Design review of a minibinder against bacterial ferritin

The target is bacterial ferritin: MAKLSTKMVEELNSQMGRELSAANQYLAMAIHLDERSLKELANFFYTQAEEERGHAMKFLHYVLQANEKPVIPAIPEPISNFESLEQIAEMGLAQEQEVTHCIHELVDLALSEKDHTTNHFLQWFVEEQLEEEATFTELLDVVRQSENLLLVEQYVFRQKPGADSGGE

The starting design is a 65-residue minibinder: SEEARRRYLRIRRRFLRARSAIWRRLRELLASGGNNEEEAARLFRLYFRVRAARRAFKRAYYENN

A model of the two together, with the target as the first chain:
Amino acid sequence: MAKLSTKMVEELNSQMGRELSAANQYLAMAIHLDERSLKELANFFYTQAEEERGHAMKFLHYVLQANEKPVIPAIPEPISNFESLEQIAEMGLAQEQEVTHCIHELVDLALSEKDHTTNHFLQWFVEEQLEEEATFTELLDVVRQSENLLLVEQYVFRQKPGADSGGE
Amino acid sequence: SEEARRRYLRIRRRFLRARSAIWRRLRELLASGGNNEEEAARLFRLYFRVRAARRAFKRAYYENN
């Protein structure tokens, strides 16, 4: 197996850190929504947080597979206070767009180094980011078109006693 | 193989279209107002099922290719 360059190892560790930062940011958003009894939206962001943590683990395992040491970088404190659902959705979309940009930079580095194995590994994330951006674009669209966000939450996420989760 | 990849992408597109249809329908219900509470909640839960299925499908593909 060809060895990862020092620069690639550094950039992969940096990307692991960005995935962990994103997970913490989605967790802070989930907590904010949960405190306001917006349970279904909170669950959406709890789920996103766990998926971003899984993304970080994929980078960690790849670095180990290449016989290099994963190094967890400093992870900044997330923003924990929000003015609106629209702000939360806008921040989620912007965060996914920044992650997409960083993944593309890693692909460019892999191509410049003729690192075909790392390029192949990264294609999983290239594909994933298309879906993450689409998800937050759709969420932002819903939030912007609603005239009463509290009523939207109650209307969409209200649970009835004995209701099946599938509603089939 | 190239055929496995093409099949994967075709099925993936079906999942993505289903997701977009769910969000579009949810948007329409919320914009219209009225008594759509059960349908909107059902659509939101369906979104998570479609997402989970697509992610499981992606995992299986990448573990075998």

Every structure and binding outcome here comes from a computed prediction, and none is measured.

Trial 1 applies Y8N+Y62K to the starting design, the first reference (the best design so far). Both binder tyrosines hydrogen-bond to target E127, and Y62 also rests on target W124. The pair is classed as affinity-reducing in the prediction. No reliable bound structure emerges. The replacements probably cannot match a tyrosine's combined packing and hydrogen bonding, though their separate effects are unknown.

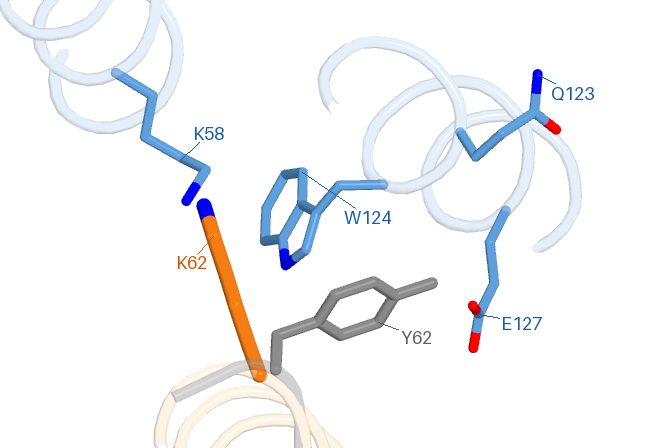
Y62K laid onto the earlier pose near target Q123, W124 and E127, with the old side chain gray, the new one orange and target residues blue. In every panel, a dashed line is a polar contact in that particular model; the text goes by what most predictions agree on, which may be fewer bonds.

Trial 2 is N36I+K58Y. Binder N36 lies in a loop with no lasting target contact, while K58, in helix 2, packs against target W124, hydrogen-bonds to its backbone and forms a salt bridge with target E128. Adding these substitutions should make predicted binding far weaker. The binder cannot be placed with confidence. Losing the lysine's charge is a plausible cause, but the loop change may contribute.

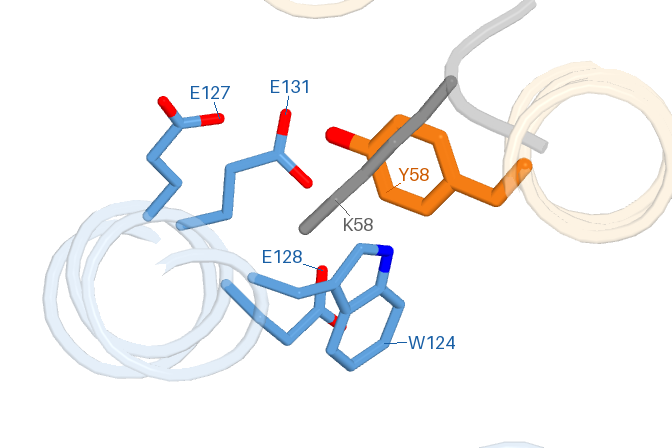
K58Y beside target W124, E127 and E128.

Trial 3, L30I+K58Y, combines the same lysine replacement with a change to L30, which touches target V156 from helix 1. The complex is predicted to be less stable. Its geometry is again uncertain, and the shared K58Y becomes the likelier suspect without being isolated.

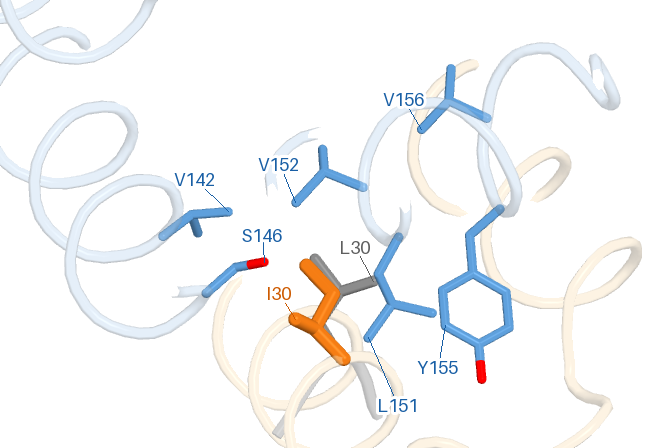
L30I among target V142, V152 and V156.

Trial 4 is R27K+N36D. Besides altering the loop, it replaces a helix 1 arginine that forms salt bridges with target E138 and D141 and lies against Q145. The variant is roughly affinity-neutral in the model, so the reference stays. Binder K27 keeps the D141 bridge and D36 has no steady partner, suggesting that a shorter cation suffices at 27.

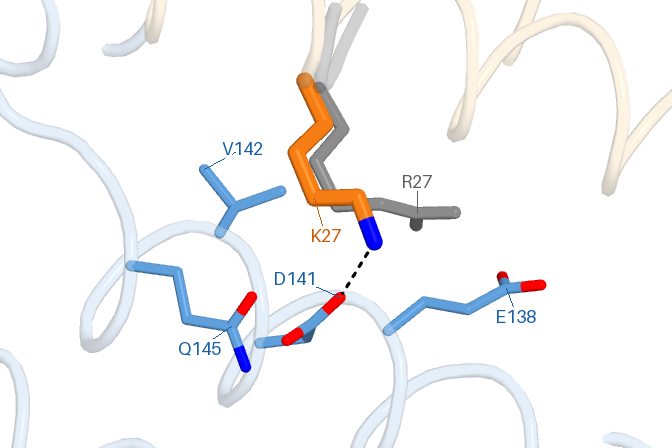
R27K with target E138, D141 and Q145.

Trial 5 is R12H+R45S. Binder R12, in helix 1, pairs with target E127, whereas R45, in helix 2, only grazes target Q159. There is reason to expect weaker binding from this pair. No dependable pose results, but a shorter, mostly neutral histidine would probably lose the salt bridge.

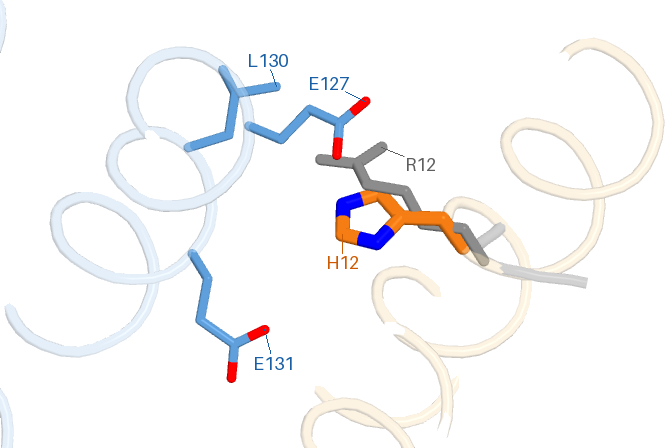
R12H near target E127, L130 and E131.

Trial 6 is W23V+G34E. The helix 1 tryptophan covers target E138, L139 and V142, and the loop glycine has no regular contact. This binder underperforms the reference in predicted binding. Its placement is unresolved. Valine may be too small to cover the patch, or the loop may need glycine's flexibility.

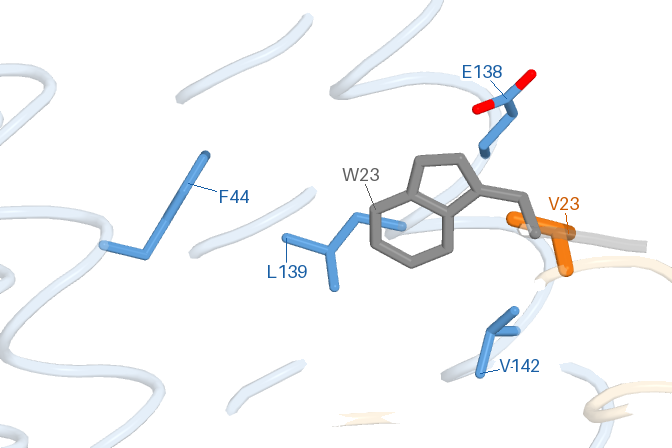
W23V facing target E138, L139 and V142.

Trial 7, A40K+K58P, changes helix 2 at A40, which brushes target V156, and at the lysine that engages target W124 and E128. The computed classification is strongly affinity-reducing. There is no trustworthy complex to inspect, but proline removes the charge and probably distorts the helix. The part played by A40K is unknown.

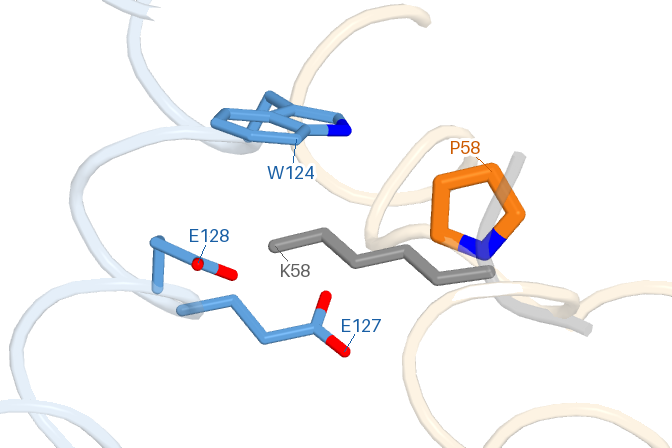
K58P laid onto the earlier pose beside target W124, E127 and E128.

Trial 8, A40I+Y47K, changes that alanine again, along with a helix 2 tyrosine resting on target F44. These substitutions should leave predicted binding about the same, and they are not kept. The pose shifts: binder I40 has no steady contact, K47 pairs with target E138, and R51 trades a hydrogen bond to target Q48 for a salt bridge to E131. The new charge pairs may offset lost packing on target F44 and L139.

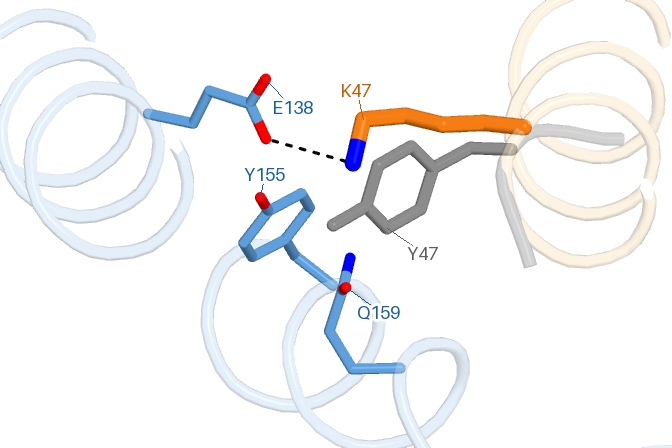
Y47K near target E138, Y155 and Q159, with the old binder laid onto the new pose.

Trial 9, W23R+N36I, replaces the tryptophan over target L139 and V142 and the loop asparagine. The modelled complex is much less stable, with no well-defined arrangement. Arginine probably replaces the aromatic surface poorly despite nearby acids, although N36I also features in the large loss of trial 2.

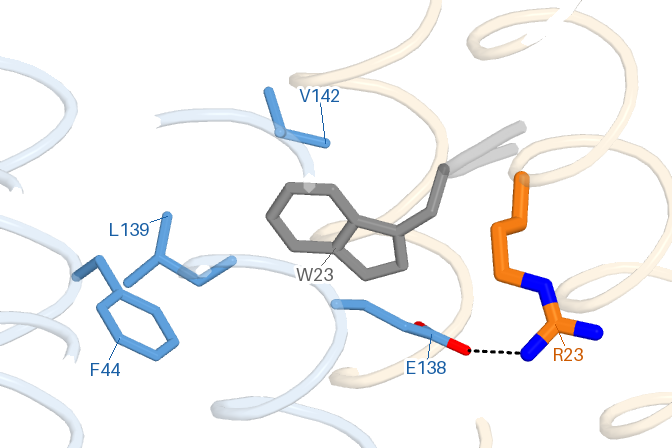
W23R facing target E138, L139 and V142.

Trial 10 is L30F+R55K. Binder L30 touches target V156, and R55, in helix 2, bridges target E51 and E128. The variant is a predicted affinity-enhancing change and becomes the reference. Binder F30 now lies against target V142, while K55 preserves the salt bridges. Altered hydrophobic packing is a plausible explanation, but neither substitution is tested alone.

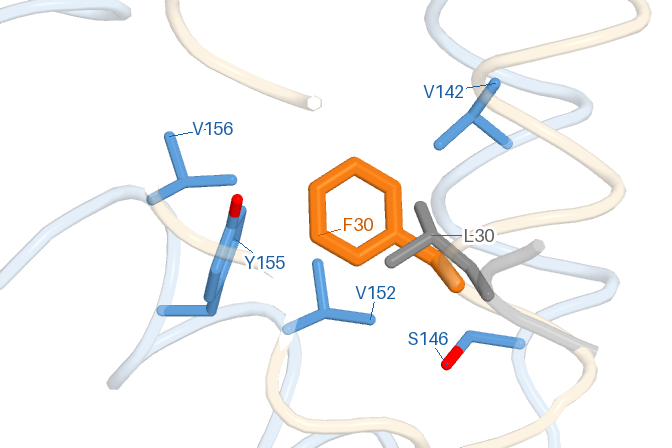
L30F among target V142, V152 and V156.

Trial 11 is F44Y+Y47R, both in helix 2. In the new reference, binder F44 touches target E40, while binder Y47 contacts target F44 and hydrogen-bonds to T135. Binding is expected to be far weaker. No credible pose is found. The added hydroxyl may be hard to bury, or arginine may sacrifice useful ring contacts, although lysine at 47 is tolerated in trial 8.

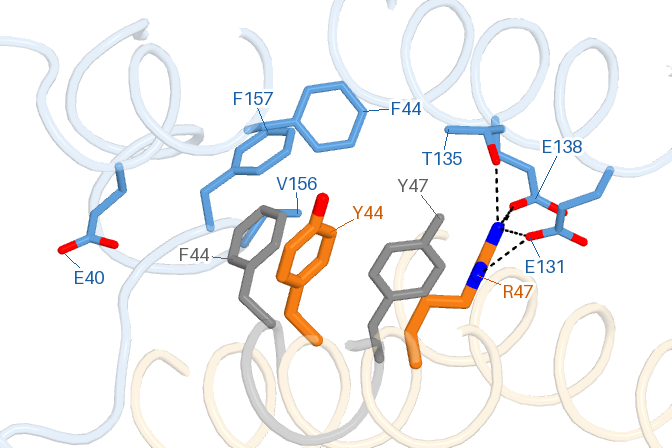
F44Y+Y47R with target E40, F44, T135 and F157.

Trial 12 is E37P+R59D. Binder E37, at the start of helix 2, skims target Y155, R158 and Q159, and R59, further along, has no persistent contact. This binder outperforms the reference in the prediction and replaces it. P37 stays in light contact with target Y155, while D59 gains a salt bridge to target K58 and a hydrogen bond to target W124. Binder F44 and Y62 add packing on target F44 and Q123, respectively. The new contacts may explain the gain, and proline may also suit the helix's first turn.

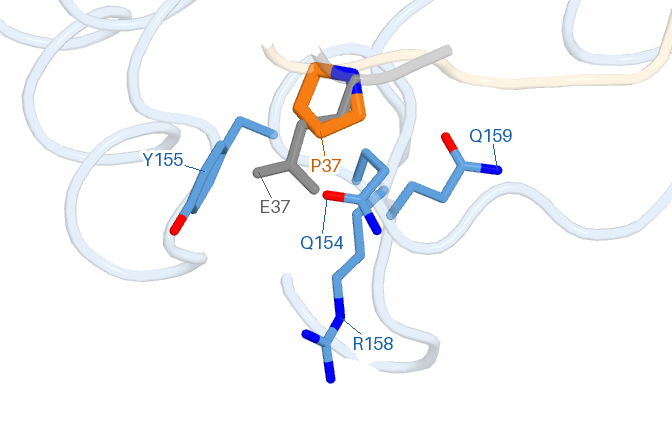
E37P near target Y155, R158 and Q159.

Trial 13 is F44R+Y62W. Binder F44 sits against target E40 and F44, and binder Y62 contacts target Q123, W124 and E127. The prediction classes the pair as strongly affinity-reducing. In a shifted pose, R44 hydrogen-bonds to the backbone of target Q154 and Y155 but approaches the like charge of target R158. W62 retains the tyrosine's contacts, so repulsion and lost aromatic packing at 44 seem the likelier causes.

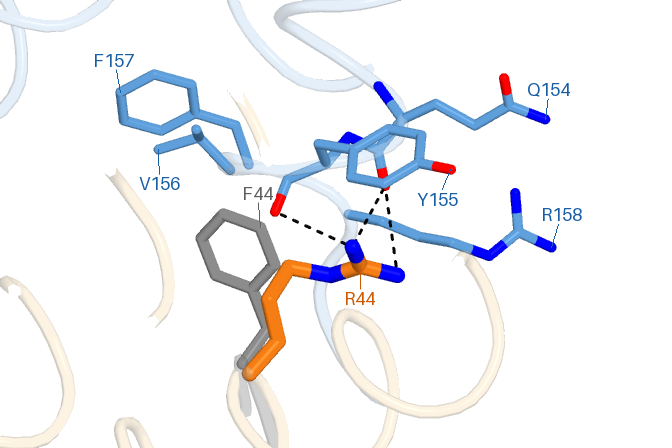
F44R near target Q154, Y155 and R158, with the old binder laid onto the new pose.

Trial 14, P37R+Y62W, repeats the tyrosine replacement and changes the proline that grazes target Y155. Predicted binding should be little different, and the reference stands. R37 finds no steady partner, while W62 lies on target Q123 and W124 without the E127 hydrogen bond. Tryptophan thus appears tolerable, which points further toward F44R in trial 13.

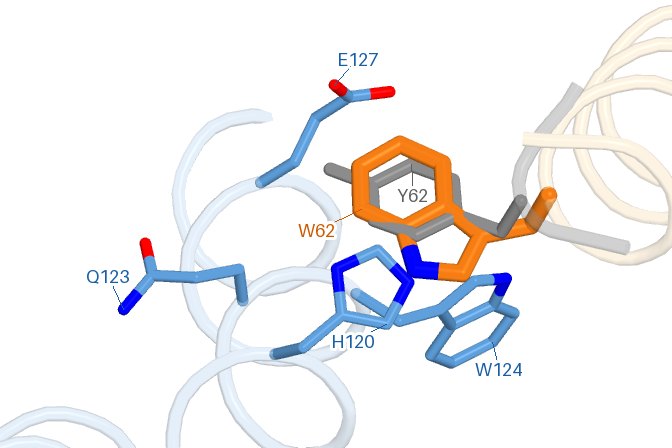
Y62W beside target H120, Q123, W124 and E127.

Trial 15 is W23Y+F30V, both in helix 1. Binder W23 contacts target F44, E138, L139 and V142, and F30 also touches V142. The complex is predicted to be more stable, making this the reference. The pose shifts, with Y23 packing against target E138, D141 and V142 and hydrogen-bonding to D141. V30 nestles against target V142, S146 and V152, and its backbone hydrogen-bonds to that of target E147. The smaller side chains together may let the helix seat better.

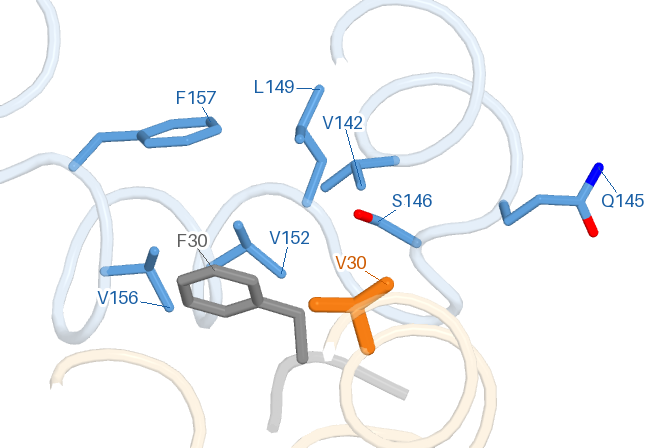
F30V among target V142, S146 and V152.

Trial 16 is Y8D+A41F. Binder Y8, in helix 1, packs against and hydrogen-bonds to target E127, while A41, in helix 2, lightly meets target Y155 and V156. There is reason to expect much weaker binding. F41 reaches target E40 and V156, but D8 has no steady contact, and binder R12, L26 and R27 lose packing. Aspartate may be repelled by E127, and the bulky phenylalanine may disturb the fit.

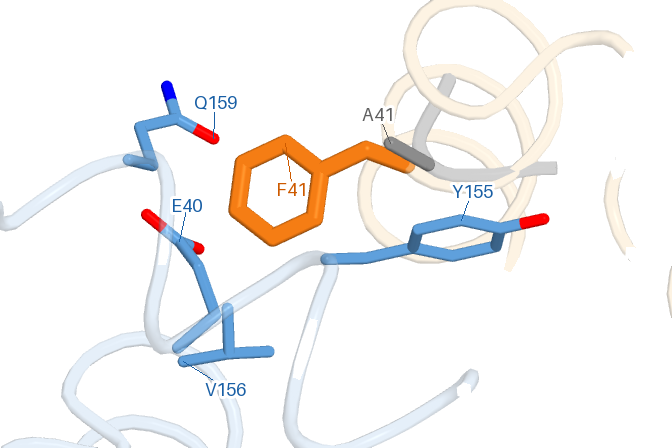
A41F near target E40, Y155 and V156.

The best design is that of trial 15, which carries W23Y+L30V+E37P+R55K+R59D relative to the start. It is predicted to bind far better than the starting design, with a confidently modelled interface.

Its sequence is: SEEARRRYLRIRRRFLRARSAIYRRLRELVASGGNNPEEAARLFRLYFRVRAARKAFKDAYYENN

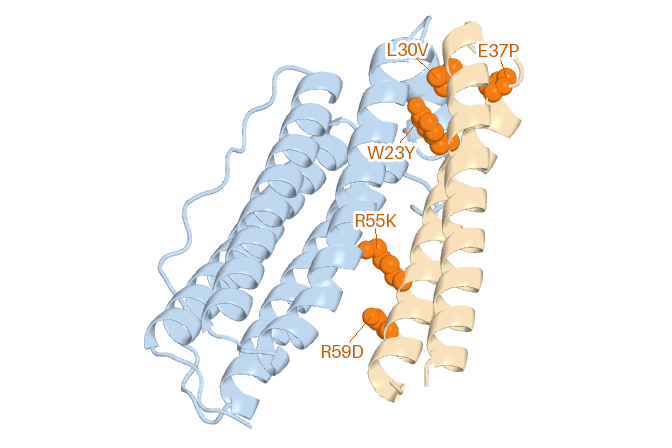
The final complex, with the target pale blue, the binder pale orange and side chains that differ from the start as orange spheres.

The predictions favor a binder that meets this target's acidic helices with positive side chains: R12 at target E127, R19 at E131 and E138, R27 at D141, and R51, R54, K55 and K58 across target E51, E128, E131 and E132. Lysine appears adequate at binder positions 27 and 55. Aspartate at 59 and proline at 37 are favored together, although the D59 contacts are not among those of the final interface.

They also favor aromatic rings at binder positions 8 and 62, near target E127 and W124, and phenylalanine at 44, against target L41, V156 and F157. Around target V142, the preferred combination is a hydrogen-bonding tyrosine at 23 with a compact valine at 30. Changes to avoid include replacing binder K58 or R12, removing the ring at 8 or 23, making 44 more polar, and possibly N36I and A41F. Because every trial pairs substitutions, each of these single-position preferences remains an inference.